Recognition of a DUF5348 Domain by a Helical Minibinder

A surface of strands and loops that mixes aromatic rings, charges and exposed backbone asks a binder to reconcile close packing with hydrogen bonding. The DUF5348 domain-containing protein from Eubacteriales posed this problem to an 89-residue minibinder.

Target sequence: MVKKKGVLCYDRESGRYDIYFGNGSYYGGLHCGDCFDVEMDGDWVPVRIEMNDDWYLVGVPKVRLDGLTVRADWYE

Starting binder: SLPLYRILKAMDAKDLTMAQFKFVVRMEAAMGNADEALAISVRFVNAKDLSNKEFEQVLELSGEVADEFDEENVNLKFEILQDKYARRQ

A model of the two together, with the target as the first chain:
């Protein structure tokens, strides 16, 4: 298991955020309580994604989620 | 202008027109902020009900930025735009 860099993005079809890792590879849809790191000012900050009226990240100040650089545990 | 850029940058993506979106992206790219330019593009396509023609305009501009700066994070964001476009077909 390794941490793989990707892009946090909203998927309208599923109604969930997902992570795109490149080469057509996706995390597969994030669920409440899922944890990963967000790149903030050159540092990796651990966060947990939750949903209450809207999706948000616990661990960082309020931020726009779409387009954030992230890394998550990923199985090859 | 910079004052206009600041106003538009603070707006929710759903409230931007295509022209306003393009202005903000070009300003970010001009300041060397290619990663932010691509992040704005992802937010815009997710927030708006774009026609295929409008989505292609986003791809064209974002592709120009990605070609110019050729950075890993920038290229990943461009790939997600391409994938979202492909899924629409």
């Amino acid at each position: 298991m390794v941490k793989k860099k990707g892009v946090l993005c909203y998927d309208r079809e599923s109604g969930r955020y997902d992570i795109y890792f490149g080469n057509g590879s996706y995390y597969g849809g994030l669920h409440c309580g899922d944890c990963f790191d967000v790149e903030m000012d050159g540092d990796w900050v651990p966060v947990r994604i939750e949903m209450n009226d809207d999706w948000y990240l616990v661990g960082v100040p309020k931020v726009r989620l779409d387009g954030l650089t992230v890394r998550a545990d990923w199985y090859e | 202008s910079l004052p206009l850029y600041r106003i538009l940058k603070a707006m929710d993506a759903k409230d931007l027109t295509m022209a306003q979106f393009k202005f903000v992206v070009r300003m970010e790219a001009a300041m060397g902020n290619a990663d932010e330019a691509l992040a704005i593009s992802v937010r815009f396509v997710n927030a708006k009900d774009l026609s295929n023609k409008e989505f292609e305009q986003v791809l064209e501009l974002s592709g120009e930025v990605a070609d110019e700066f050729d950075e890993e994070n920038v290229n990943l964001k461009f790939e997600i735009l391409q994938d979202k476009y492909a899924r629409r077909q």

All structures and binding outcomes here were computed, and none was measured.

The first step changed asparagine 73 to histidine in the binder's fifth helix, and it likely lost on binding against the starting design. Asparagine had hydrogen-bonded to target Lys5, whereas histidine only grazed target Thr69. The salt bridge from binder Glu72 to Lys5 also disappeared, suggesting that the ring disturbed a shared polar arrangement. The starting sequence remained the working design.

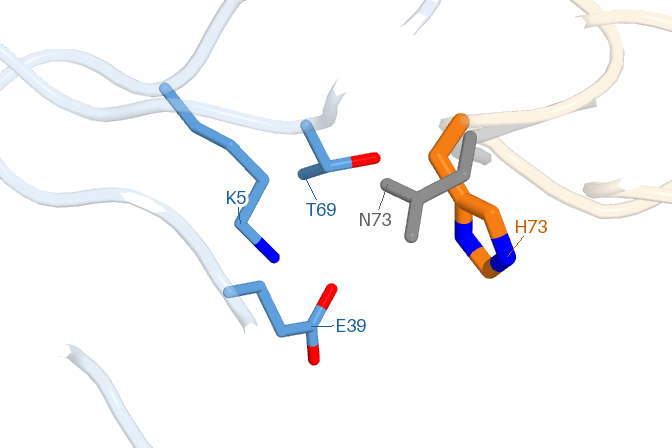
Asparagine 73 (gray) to histidine (orange), with target Lys5, Glu39 and Thr69 in blue. Throughout, dashed lines are the polar contacts of just the one model drawn; the description keeps to bonds found in a majority of the models.

Changing arginine 87 to phenylalanine, further along that helix, was expected to leave the complex about as strong. Arginine had skimmed target Asp11 and Tyr26, while the ring rested against target Glu13. Contacts elsewhere were both gained and lost, and arginine stayed.

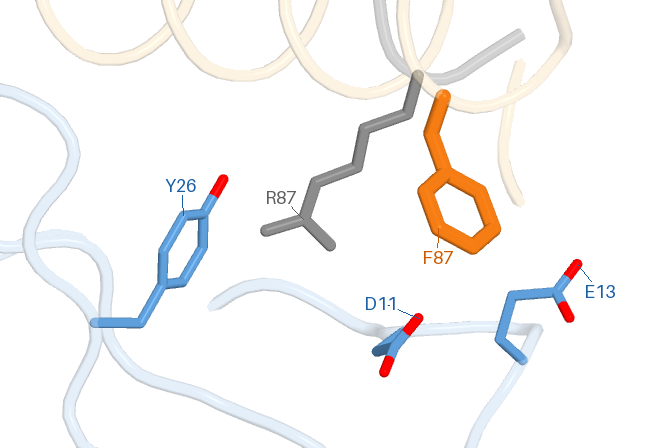
Arginine 87 to phenylalanine, with target Asp11, Glu13 and Tyr26.

With glutamate 79 to tryptophan, also in the fifth helix, engagement with the target likely faded. Glutamate had lain against target Tyr20 and hydrogen-bonded to it and to the backbone of target Asn23. The indole, unable to accept hydrogen bonds as a carboxylate does, merely brushed target Tyr20 and Gly22. The edit was dropped.

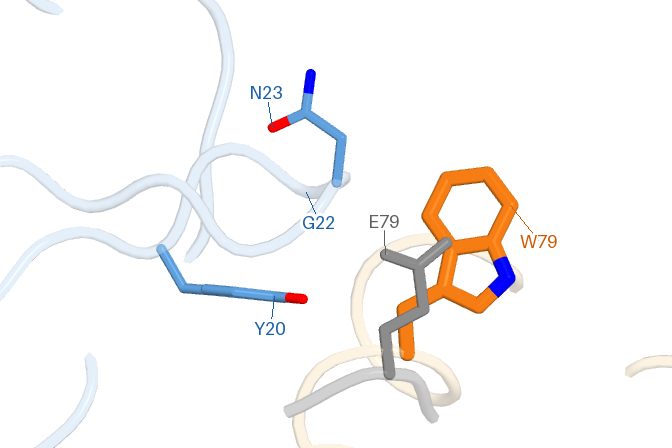
Glutamate 79 to tryptophan, with target Tyr20, Gly22 and Asn23.

Predicted binding after aspartate 83 to glutamate was better than that of the working design. This fifth-helix residue gave up packing and a hydrogen bond with target Tyr26 and settled against target Tyr20. The charge was unchanged, so the extra methylene presumably helped it reach that ring. The edit was carried forward.

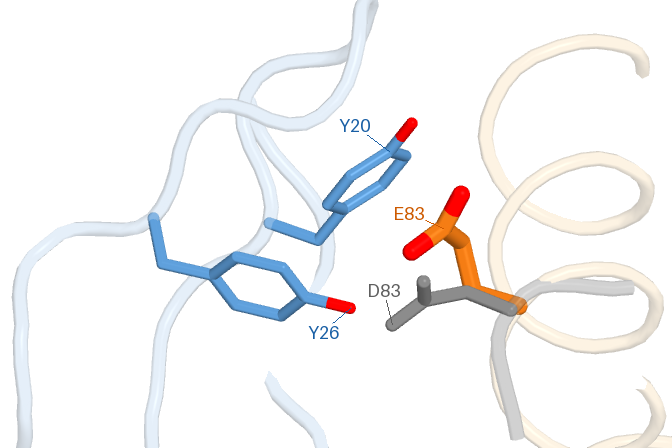
Aspartate 83 to glutamate, with target Tyr20 and Tyr26.

Aspartate 49 to glutamate, in a binder loop, likely tied with the working design on binding. Either acid formed a salt bridge with target Arg12, whose flexible side chain could perhaps accommodate both lengths. Aspartate was retained.

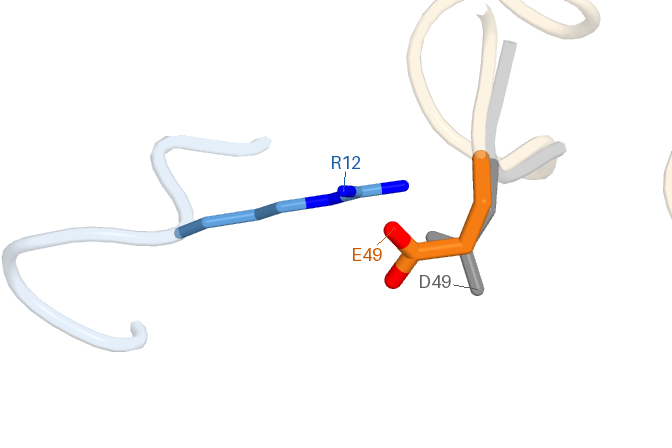
Aspartate 49 to glutamate, with target Arg12.

Changing alanine 10 to glutamate in the first helix was expected to make little difference to the complex. Both residues hydrogen-bonded to target Arg64 through their own backbone, and the new carboxylate found no salt bridge. Alanine stayed.

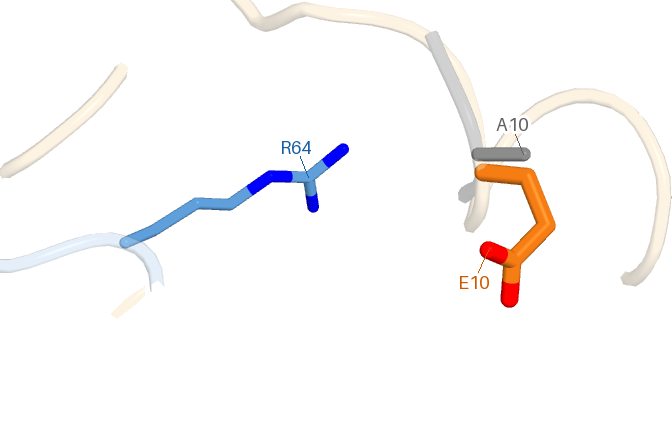
Alanine 10 to glutamate, with target Arg64.

With phenylalanine 44 to tyrosine in the third helix, engagement likely held steady. Neither ring made lasting contact with the target, although the salt bridge between binder Asp49 and target Arg12 lapsed. The edit was not kept.

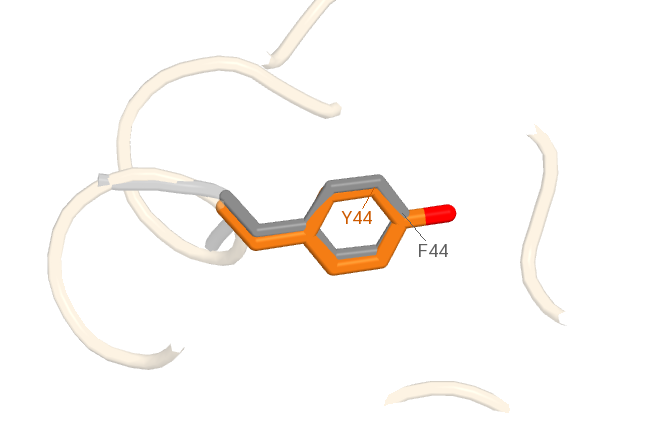
Phenylalanine 44 to tyrosine, with no target residue near enough to be drawn.

Modelled binding after glutamate 83 to tyrosine was far worse than that of the working design. The side chain left target Tyr20 for Tyr26, and binder Val42 and Asn46 lost their packing against target Gly67 and Asp66, respectively. The bulky ring may have shifted the seating of the binder. Glutamate remained.

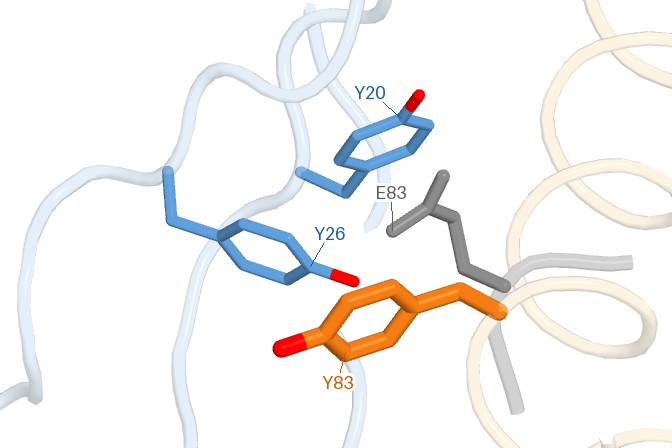
Glutamate 83 to tyrosine, with target Tyr20 and Tyr26.

Against the working design, alanine 47 to valine likely lost on binding and was set aside. Both residues, in the third helix, only grazed target Arg12, so the contacts did not explain the loss.

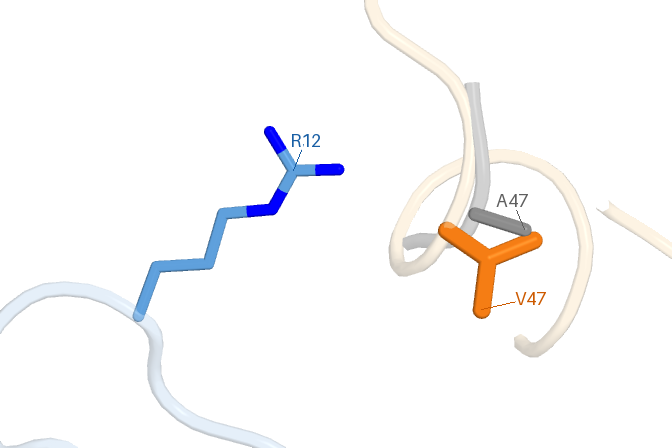
Alanine 47 to valine, with target Arg12.

The next step, leucine 76 to phenylalanine in the fifth helix, was expected to weaken the complex. Leucine had covered target Gly6 and Val7, whereas the ring spread over target Val7, Tyr20, Phe21 and Gly22. Meanwhile binder Ala39 and Val42 came away from target Gly67, so broader local contact apparently came at the third helix's expense. Leucine was kept.

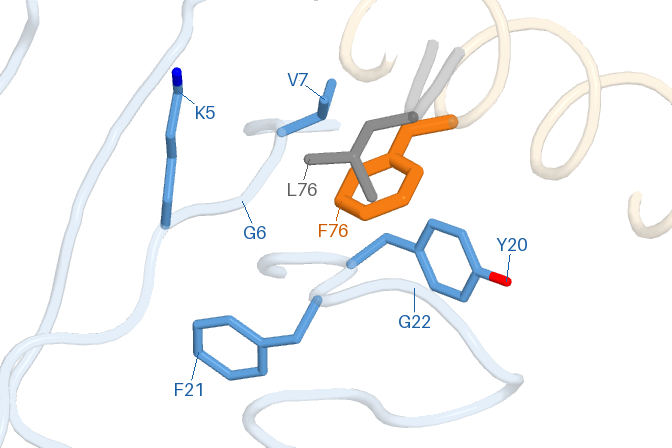
Leucine 76 to phenylalanine, with target Gly6, Val7, Tyr20, Phe21 and Gly22.

When methionine 11 to tyrosine, in a loop, was combined with lysine 77 to tyrosine, in the fifth helix, engagement likely weakened. Position 11 kept its backbone hydrogen bond to target Arg64, but binder Lys9 and Ala10 lost theirs. Position 77 still lay against target Val7 and Gly67, while trading a hydrogen bond to target Thr69 for one to the backbone of target Leu68. Neither edit could be blamed alone, and both were dropped.

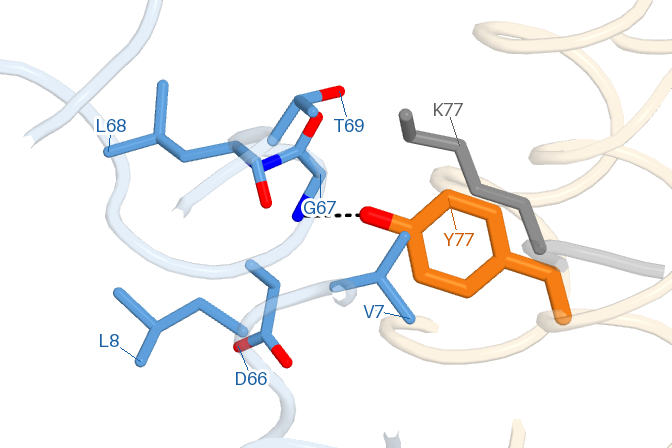
Lysine 77 to tyrosine, with target Val7, Gly67, Leu68 and Thr69.

Computed binding after glutamate 79 to aspartate surpassed that of the working design, and the edit was adopted. The shorter acid preserved the packing against target Tyr20 and the hydrogen bonds to Tyr20 and the target's Asn23 backbone. These contacts did not explain the gain, though a less flexible side chain may have cost less to immobilize.

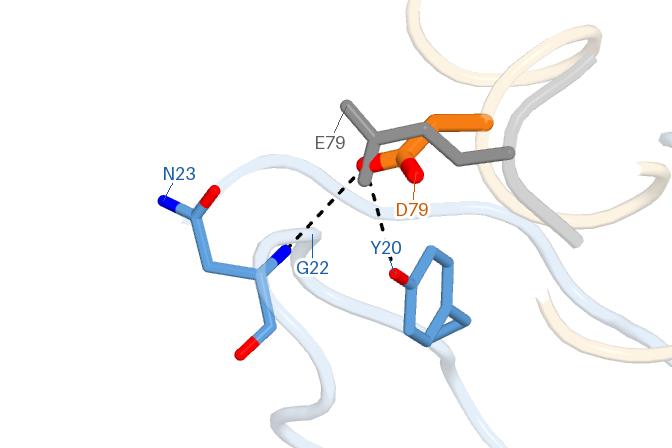
Glutamate 79 to aspartate, with target Tyr20, Gly22 and Asn23.

Asparagine 46 to leucine, in the third helix, likely won on binding against the working design. Hydrogen bonds to target Asp66 and the backbone of target Tyr10 were lost. Leucine instead packed against target Cys9 as well as Asp66, and its backbone still bonded to target Arg12. Covering the weakly polar cysteine with hydrocarbon plausibly outweighed bonds that had to compete with water. Leucine was carried forward.

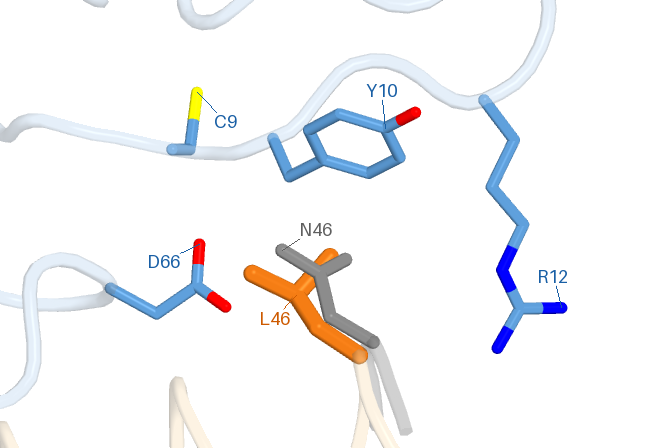
Asparagine 46 to leucine, with target Cys9, Tyr10, Arg12 and Asp66.

Together, isoleucine 80 to tyrosine and glutamate 83 to asparagine were expected to strengthen the complex. In the fifth helix, Tyr80 kept isoleucine's contacts with target Cys9 and Tyr20 but released Val7. Binder Asn83 stayed against Tyr20 and hydrogen-bonded to target Tyr26, which lost its bond to binder Lys84. A ring and a neutral amide may have suited the target's tyrosines, but their contributions could not be separated. Both joined the working design.

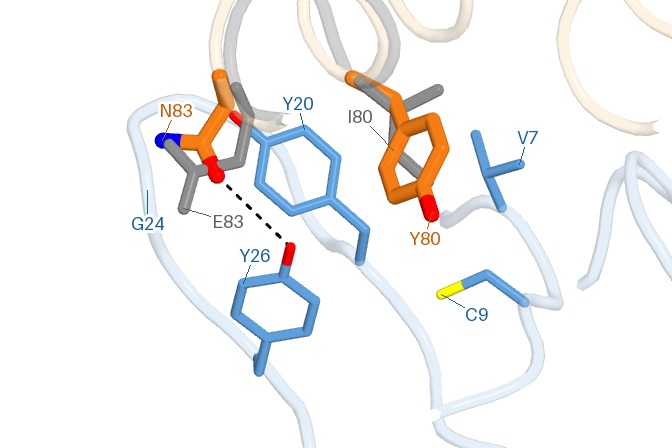
Isoleucine 80 to tyrosine and glutamate 83 to asparagine, with target Val7, Cys9, Tyr20 and Tyr26.

With leucine 46 to tyrosine, engagement likely fell sharply. The ring lay against target Cys9 and Tyr10 and bonded to the latter's backbone, but the packing against target Asp66 and the backbone bond to target Arg12 were gone. Tyrosine was perhaps too large to sit where asparagine and leucine had, and leucine stayed.

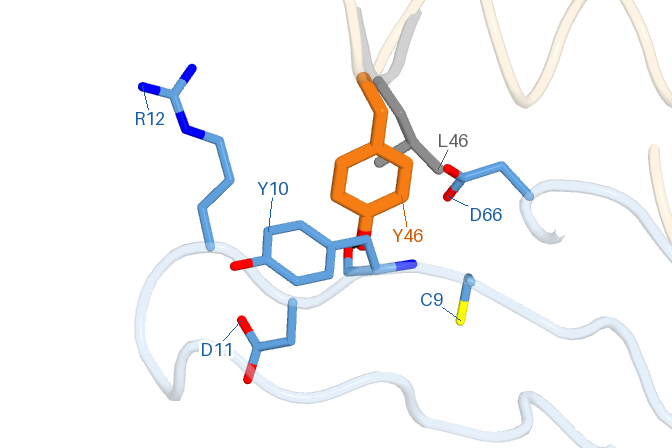
Leucine 46 to tyrosine, with target Cys9, Tyr10, Arg12 and Asp66.

Predicted binding after arginine 43 to glutamine, in the third helix, was on par with that of the working design. Glutamine removed a positive charge near target Arg64, kept the packing against target Arg64 and Asp66, and bonded to the latter's backbone. The contacts did not reveal why this brought no gain, and arginine was retained.

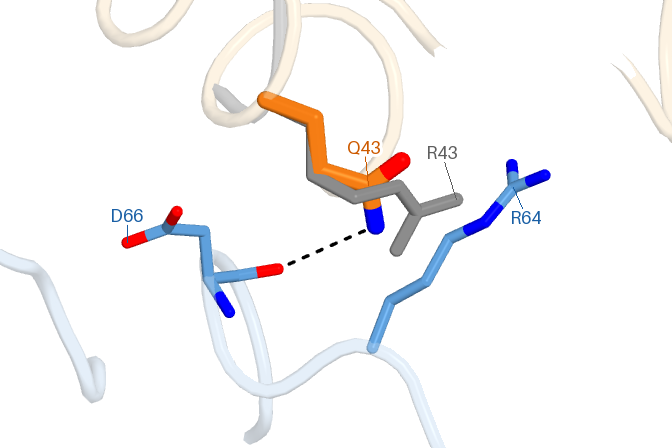
Arginine 43 to glutamine, with target Arg64 and Asp66.

Against the working design, leucine 76 to tryptophan likely lost heavily on binding and was discarded. The indole still met target Lys5 and Gly6 but left Val7 for Phe21, hydrogen-bonding to its backbone. As with phenylalanine, a large ring seemed ill suited to a position so close to the target strand.

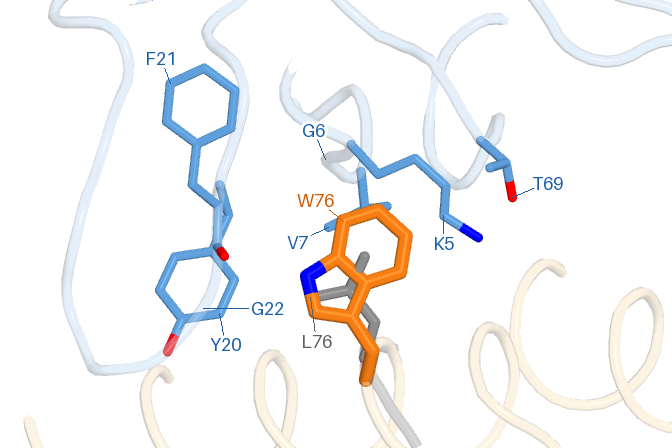
Leucine 76 to tryptophan, with target Lys5, Gly6, Val7 and Phe21.

The best design overall carried Leu46, Asp79, Tyr80 and Asn83. Its interface was modelled with confidence, and it was predicted to bind far better than the start.

Final binder: SLPLYRILKAMDAKDLTMAQFKFVVRMEAAMGNADEALAISVRFVLAKDLSNKEFEQVLELSGEVADEFDEENVNLKFDYLQNKYARRQ

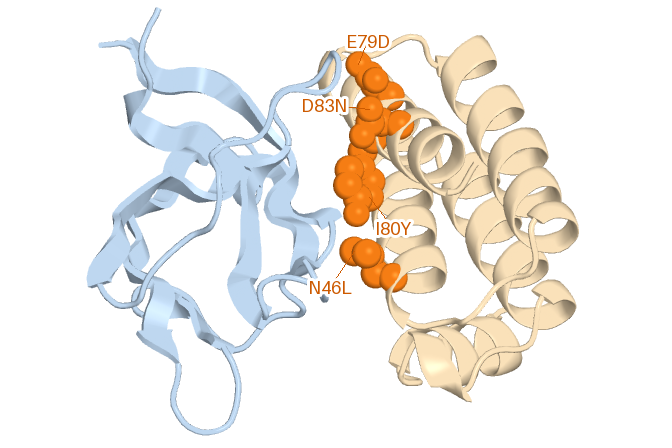
The final complex, with the target pale blue, the binder pale orange and side chains that differ from the start as orange spheres.

The predictions favored a binder whose third and fifth helices covered the target's Val7, Cys9, Tyr20 and Gly67. Leucine served best at binder positions 46 and 76, and a short acid at 79. Tyr80 and Asn83 were favored as a pair, and the better variants at 83 all touched target Tyr20.

Around this center, the favored design kept binder Glu72 and Asn73 at target Lys5, binder Lys77 at target Thr69, an acid near target Arg12, and backbone bonds from binder positions 9 to 11 to target Arg64. The predictions argued against histidine at 73, valine at 47 and paired tyrosines at 11 and 77, and above all against large aromatic side chains at 46, 76, 79 and 83, even where these made new contacts.